Substitutions in a minibinder against Cullin-2-like

The starting design is an 82-residue minibinder whose three helices rest against a helical surface of the target, a Cullin-2-like protein from Amniota. All structures and outcomes here are computed predictions, and no binding has been measured.

Target sequence: MSLKPRVVDFDETWNKLLTTIKAVVMLDYVERATWNDRFSDIYALCVAYPEPLGERLYMETKFFLENHVRHLHKTVLDSEEKVLVMYYRNWDEYSKGAEYMDCLYRYLNTQFIKKNKLTEADLQYGYGGVDMSEPLMEIGELALDMWRRLMIEPLQAALIRMLLCEIKK

Starting design: MEEILRELRELRRQYYEELARSEGGPDDDDEPIRALLEALAEILERIVEVGMDTLEIHDEFIEVLKEYIELQERIRRRRRRR

Predicted complex (target, then binder):
């Protein structure tokens, strides 16, 4: 075993992934070759030996999505008189980005997340799975759950009331 | 949500009463406004019935919001020409 840390390989790969997923959620252009390289990078992390890194990839991606949606929440609220328009525009962009992220993370979704959900359901056989406090979600599902928790739950009533007020006018 | 639904039902009732008293007939904006009120009432009734917002119900809300935004753009263009 090399004395050099495998953590350096994750950090390098994640920095490349982070740059790409920022572009993806903002619907910025990503070259096909770059997309294919990031797809391969996710595969490499999931099958890394001797320590598969799918769990770490999932948690970093979850943290990114959470922070991104918190930023969108602030952006919408700071728009004051344009809250309804900004909510619509940010949802339209984010939901499309979530679909693209789900596609990019296909291997993680099928080989790590689905397998661990089944393992949790059939936990009569020995433990060797991921220790997580929350249920695992496919990445597209996770992205939409972040919007539900951070945008819908806190804002839906206010948005509906704003719309009613506008309709009265 | 239940309070908001009650307010919407009252607004809808008042709107239909005003239309019934009006002998001038509907204008071009009455049908889109009526459609928005009915769609929003249905959305609120589902939220109250389920006891939570779901992504499916949210998709319907987004369509209502889109229609409202498009209606406001048409109204703004007409007001500019006055």

On the binder's third helix, His58, Ile62 and Leu65 meet an aromatic patch formed by target Tyr87, Tyr88 and Trp91, while Phe61 lies against target Leu159 and Ile160. Binder His58 hydrogen-bonds to target Tyr87, and binder Tyr68 to target Glu166. The binder's other two helices cover the target from Gln156 to Lys168. Each trial is compared with the reference, the best design up to that point.

Problem: What does T54D do in the loop before the binder's third helix?

Solution: The design ranks higher and becomes the reference. Neither threonine nor aspartate holds a steady target contact here, but the binder shifts. Its Met1 leaves target Gln156, Ala157 and Ile160, while its Leu44 gains target Leu163 and Leu164 and its Glu45 also reaches Leu164. Aspartate often suits the start of a helix, so the benefit may be indirect, through loop shape.

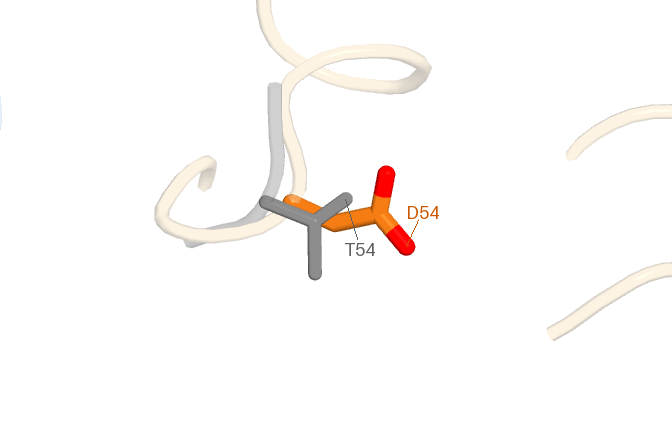
T54D has no target residue near enough to draw; close-ups show old side chains in gray, new ones in orange and target residues in blue. In every panel, a dashed line is a polar contact in that particular model; the text counts only contacts that most of the models share.

Problem: How does Y68F, on the third helix, fare?

Solution: Predicted affinity falls. Phenylalanine keeps the tyrosine's contacts with target Leu163, Glu166 and Ile167, but has no hydroxyl to hydrogen-bond with Glu166, which is the likely cost. The binder also gives up its new Leu44 and Glu45 contacts and regains those of Met1.

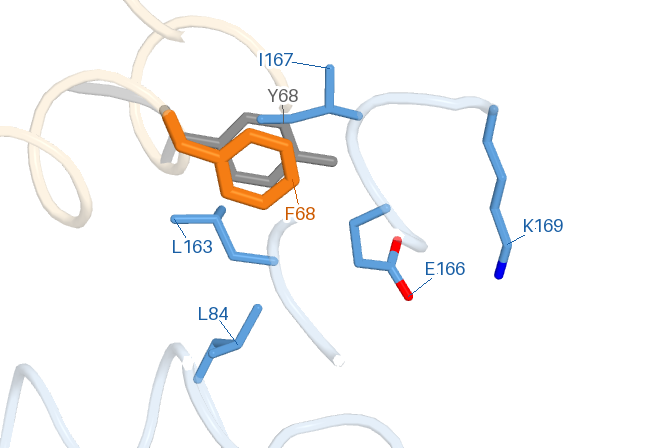
Y68F with target Leu163, Glu166 and Ile167.

Problem: What follows from V64I, one turn earlier?

Solution: This variant ranks lower. Valine and the larger isoleucine both just graze target Leu163 and Ile167, so the extra carbon adds no evident packing. Binder Asp53 loses a hydrogen bond to target Gln156, but the contacts offer no firm explanation.

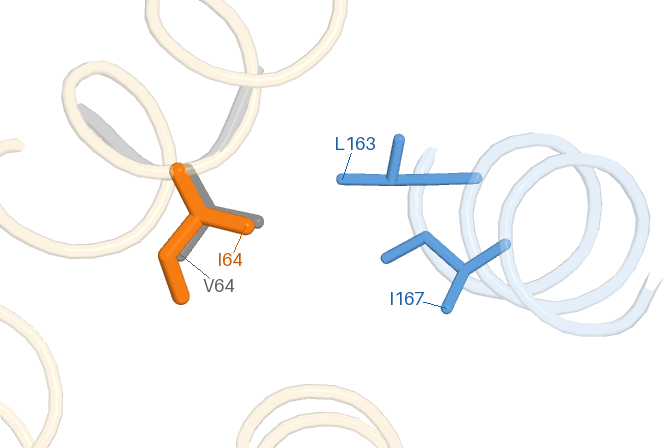
V64I beside target Leu163 and Ile167.

Problem: What is the effect of H58L, early in the third helix?

Solution: The substitution is expected to reduce affinity. Histidine touches target Tyr87, Trp91 and Ile152 and hydrogen-bonds to Tyr87. Leucine keeps only Trp91 and Ile152, and the binder shifts, again trading its Leu44 and Glu45 contacts for those of Met1. The site seems to prefer a ring that can both pack and form a hydrogen bond.

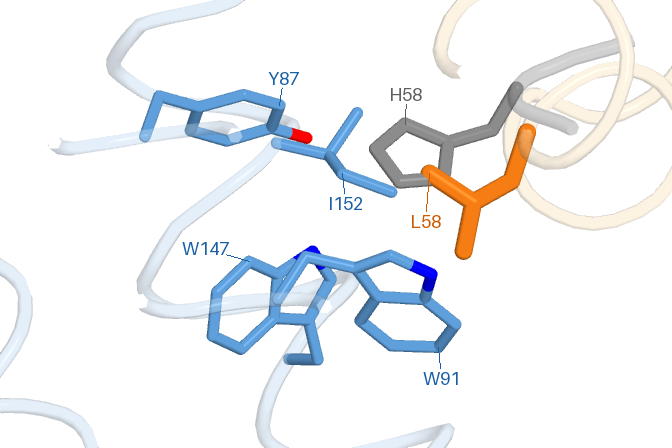
H58L among target Tyr87, Trp91, Trp147 and Ile152.

Problem: What happens with L37V on the second helix and D59S on the third?

Solution: The pair ranks lower. Binder Leu37 rests against target Ile167, which the shorter valine hardly reaches, and serine loses the aspartate's faint touch on target Trp91. The pose also moves. Thinner hydrophobic packing may matter, as may the lower helix preference of valine, but the trial does not separate the substitutions.

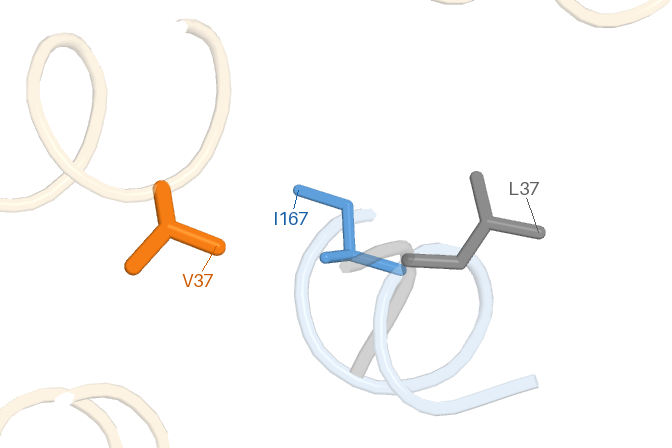
L37V near target Ile167, with the old binder laid onto the new pose.

Problem: How does G51A, in the loop between the second and third helices, compare?

Solution: Predicted affinity is essentially unchanged, and the reference keeps glycine. Either residue only brushes target Gln156. The hydrogen bond from binder Asp53 to that glutamine disappears here too, suggesting that it counts for little alone.

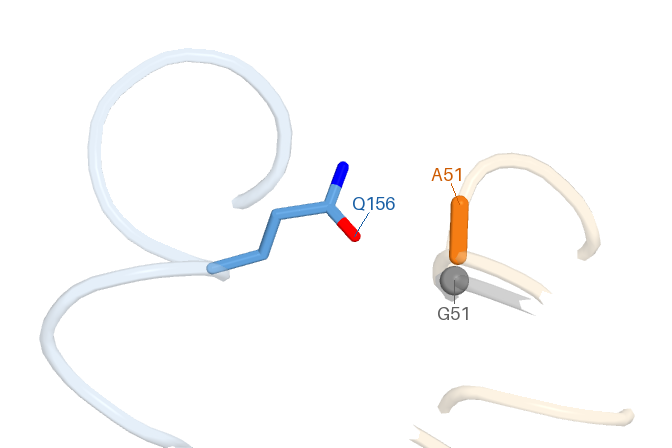
G51A next to target Gln156.

Problem: What do F61D and L65A do in the middle of the third helix?

Solution: The design ranks far lower. In the reference, binder Phe61 covers target Leu159, Ile160 and Leu163, and binder Leu65 fits against target Leu84, Tyr88 and Leu163. The variant cannot be placed reliably, so its contacts are unknown. A charge facing nonpolar residues, with a gap beside it, probably disrupts the center of the interface.

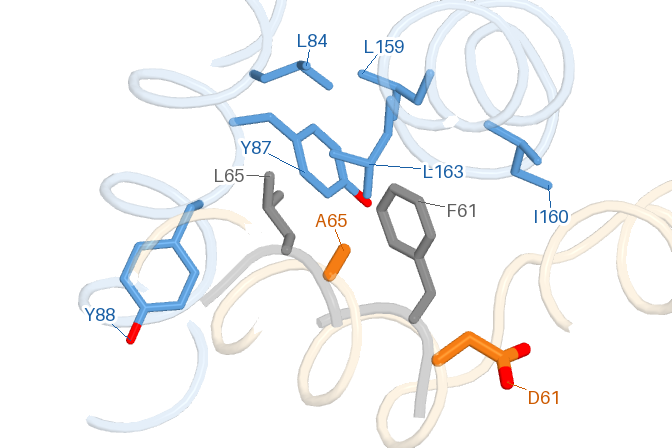
F61D and L65A laid onto the earlier pose, with target Leu84, Tyr88, Leu159, Ile160 and Leu163.

Problem: What comes of D53E in the loop and L55A at the start of the third helix?

Solution: Predicted affinity falls steeply. Binder Asp53 hydrogen-bonds to target Gln156, despite the like charge of target Glu153 nearby, whereas glutamate merely skims target Arg148 and Ile152. Alanine loses the leucine's contact with target Leu144, and the binder shifts, rearranging its second-helix contacts. This end of the interface appears to lose its anchoring, through either change or both.

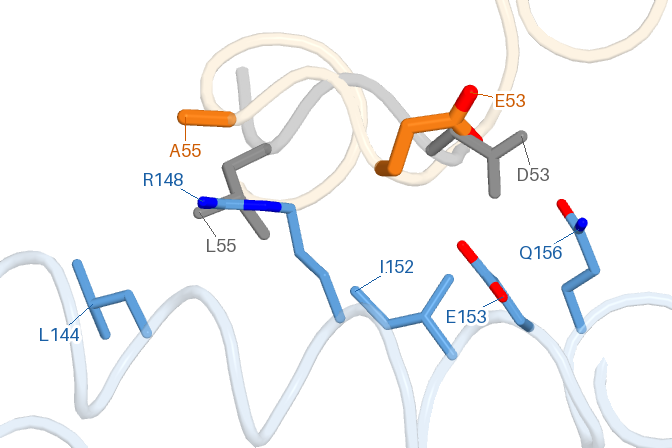
D53E and L55A with target Leu144, Arg148, Ile152, Glu153 and Gln156.

Problem: How does the design respond to K66P in the third helix?

Solution: It ranks much lower. Proline touches target Tyr88 as lysine does, but binder Leu65 loses target Leu84 and binder Ile69 loses target Val85. Proline lacks the backbone NH that a helix uses for hydrogen bonding, so it probably distorts the helix and displaces its neighbors.

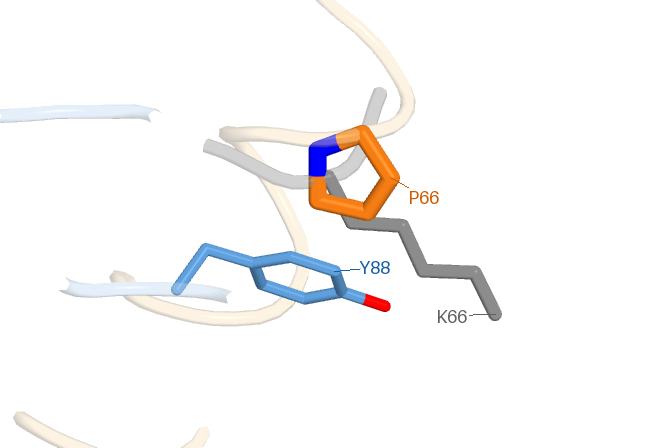
K66P beside target Tyr88.

Problem: What if I43V, on the second helix, accompanies Y68F?

Solution: The combination is expected to reduce affinity. Binder position 43 has no lasting target contact with either side chain, and Phe68 again keeps the packing without the hydrogen bond to target Glu166. The result resembles Y68F alone, with no sign that valine compensates.

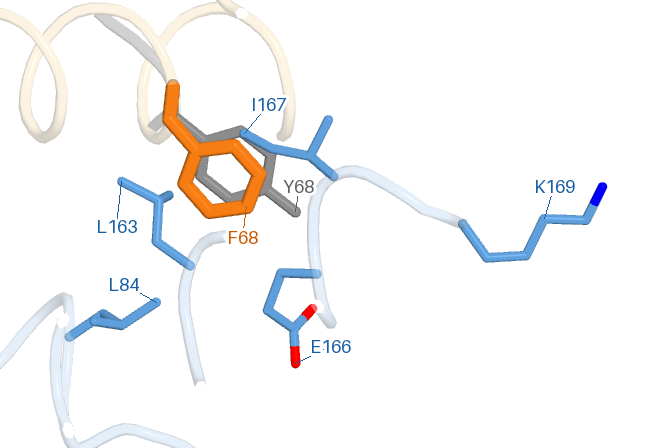
Y68F from this pair, with target Leu163, Glu166 and Ile167.

Problem: Where does Y68L leave the design?

Solution: It ranks far lower than the reference. Leucine still meets target Leu163 and Glu166, but loses Ile167 as well as the hydrogen bond. Since phenylalanine costs less, both the reach of the ring and its hydroxyl appear to contribute.

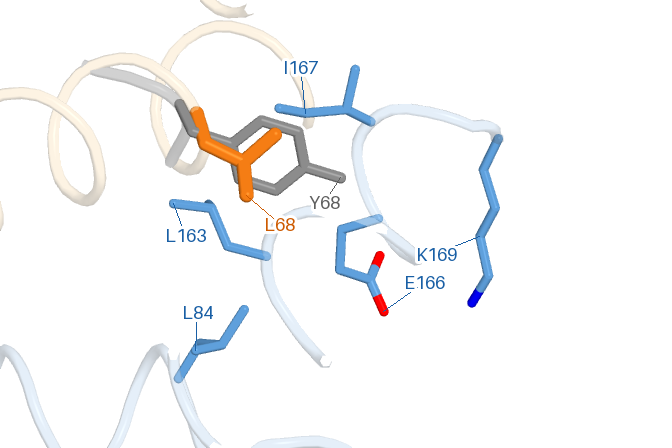
Y68L with target Leu163, Glu166 and Ile167.

Problem: What results from H58D and F61E on the third helix?

Solution: Predicted affinity falls sharply, and no dependable binding arrangement emerges. Carboxylates replace the two rings that cover target Tyr87, Trp91, Ile152, Leu159, Ile160 and Leu163. Stripping water from charges without supplying opposite charges is costly, which plausibly explains the result, though neither substitution is tested alone.

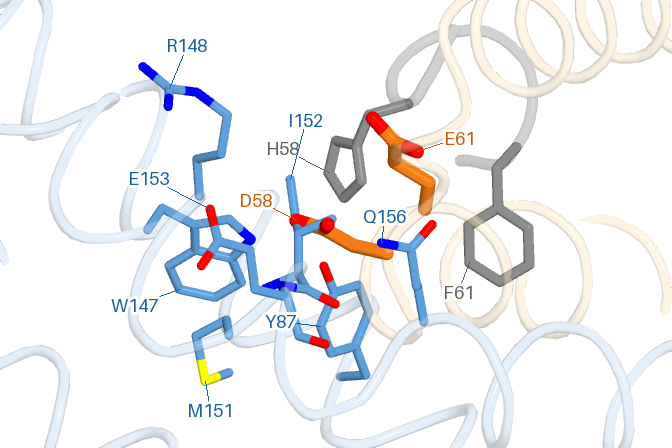
H58D and F61E laid onto the earlier pose, with target Tyr87, Trp147, Ile152 and Gln156.

Problem: How do D53Q in the loop and F61A on the third helix fare together?

Solution: They are expected to reduce affinity greatly. Binder Gln53 escapes the like charge of target Glu153 and swaps the bond to target Gln156 for a backbone hydrogen bond with target Arg148. Binder Ala61 loses target Leu159 and Ile160 and scarcely reaches Leu163. The missing ring is the likelier cause, as every variant lacking Phe61 ranks far lower, although each carries a second substitution.

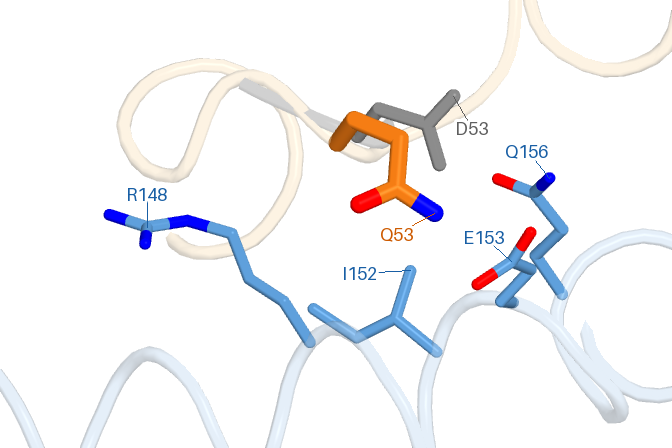
D53Q with target Arg148, Ile152, Glu153 and Gln156.

Problem: What do S22A on the first helix and A41W on the second bring?

Solution: Predicted affinity rises, and both enter the reference alongside T54D. Binder Ala41 only grazes target Leu164 and Ile167, whereas tryptophan lies across both and against Lys168. Binder Glu45 loses its contact with target Leu164 and its salt bridge to Lys168. Position 22 of the binder has no steady target contact before or after. The broad indole covering nonpolar surface is a plausible source of the gain, but helix stabilization by alanine could contribute.

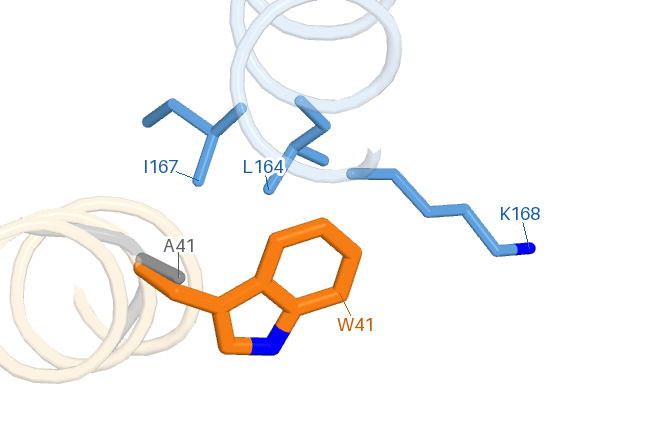
A41W with target Leu164, Ile167 and Lys168.

Problem: What happens when R12A, on the first helix, is combined with Y68F?

Solution: The variant ranks lower than the new reference. Binder Ala12 touches target Leu164, where arginine has no steady contact, and binder Leu5 and Leu8 also gain contacts. However, Phe68 loses the tyrosine's hydrogen bonds to the side chain and backbone of target Glu166, and binder Trp41 comes away from target Leu164 and Ile167. The first helix's gains apparently do not repay these losses.

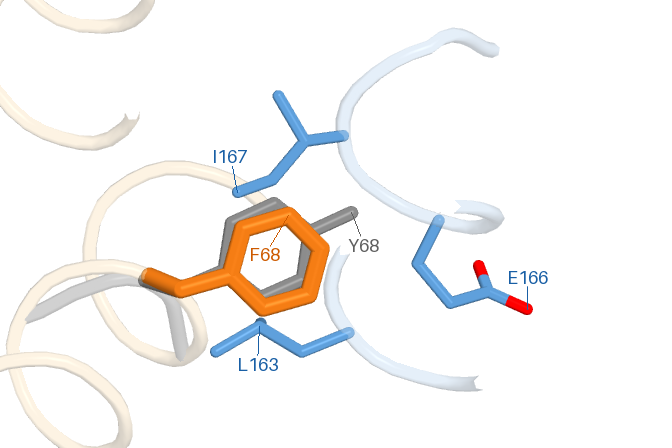
Y68F beside target Leu163, Glu166 and Ile167.

Problem: What does I47P do in the second helix?

Solution: Predicted affinity falls a long way. Isoleucine lightly touches target Ile160, and proline has no steady contact. The binder shifts: its Leu44 leaves target Leu163 and Leu164, its Trp41 leaves target Ile167, and its Asp54 nears the like-charged target Glu153. Helix distortion is the probable cause, outweighing a salt bridge gained between binder Glu7 and target Arg161.

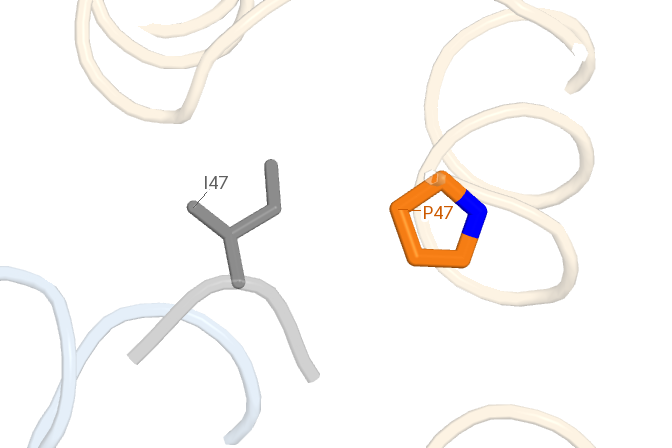
I47P, with the old binder laid onto the new pose and no target residue near enough to draw.

Problem: How does E63Q, on the third helix, compare?

Solution: It ranks about the same and is not carried forward. Neither side chain steadily engages the target, so this charge seems dispensable. A new contact between binder Met52 and target Leu159 brings no clear benefit.

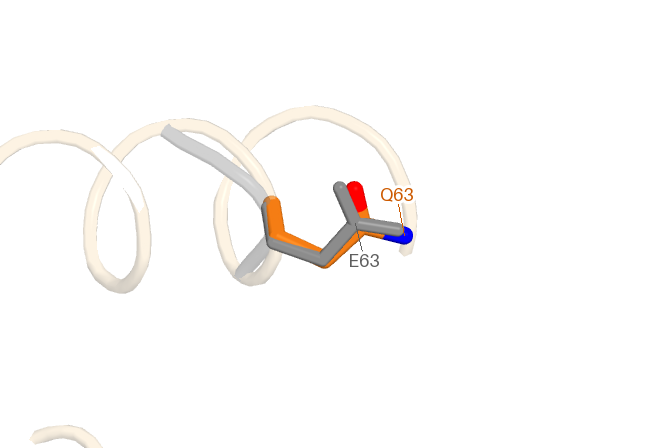
E63Q, with no target residue within drawing range.

Problem: What is the effect of Y16A on the first helix with I75V on the third?

Solution: The pair ranks lower. Neither position holds a target contact before or after, so the contacts do not explain the result. Smaller side chains might weaken the binder's own packing.

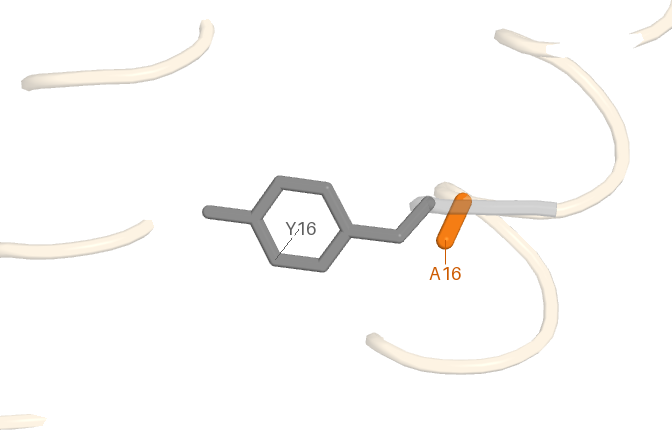
Y16A, with no target residue close enough to show.

The best design overall carries T54D, S22A and A41W. It ranks far higher than the start, and its interface is predicted with confidence.

Final design: MEEILRELRELRRQYYEELARAEGGPDDDDEPIRALLEALWEILERIVEVGMDDLEIHDEFIEVLKEYIELQERIRRRRRRR

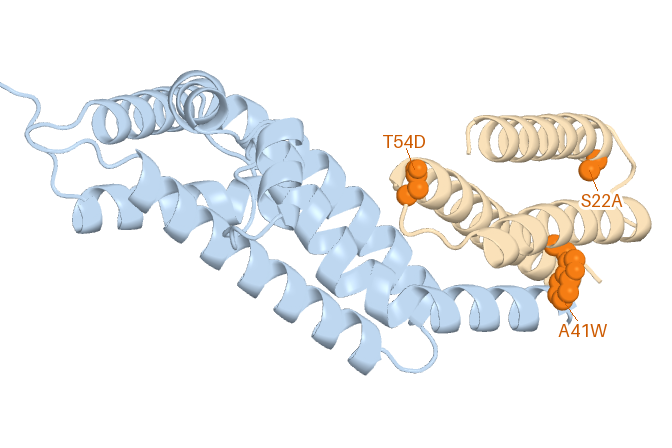
The final complex, with the target in pale blue, the binder in pale orange and side chains that differ from the start as orange spheres.

The predictions favor a hydrophobic face on the binder's third helix, with Phe61, Ile62, Leu65 and Ile69 covering the target's aromatic patch and the neighboring aliphatic residues. They favor flanking that face with rings that hydrogen-bond: binder His58 to target Tyr87, and binder Tyr68 to target Glu166.

On the second helix, the favored design places large nonpolar side chains, Leu37, Trp41 and Leu44, over target Leu163, Leu164 and Ile167. Around the binder's loop, aspartate is preferred to threonine at position 54, and Asp53 and Leu55 are best kept, although they are only changed in pairs of substitutions.

Binder positions 51 and 63 tolerate the mild changes tried. The predictions argue against acidic or very small residues in the hydrophobic face, against removing the hydrogen-bonding groups at positions 58 and 68, and against proline within either of the two helices that carry the interface.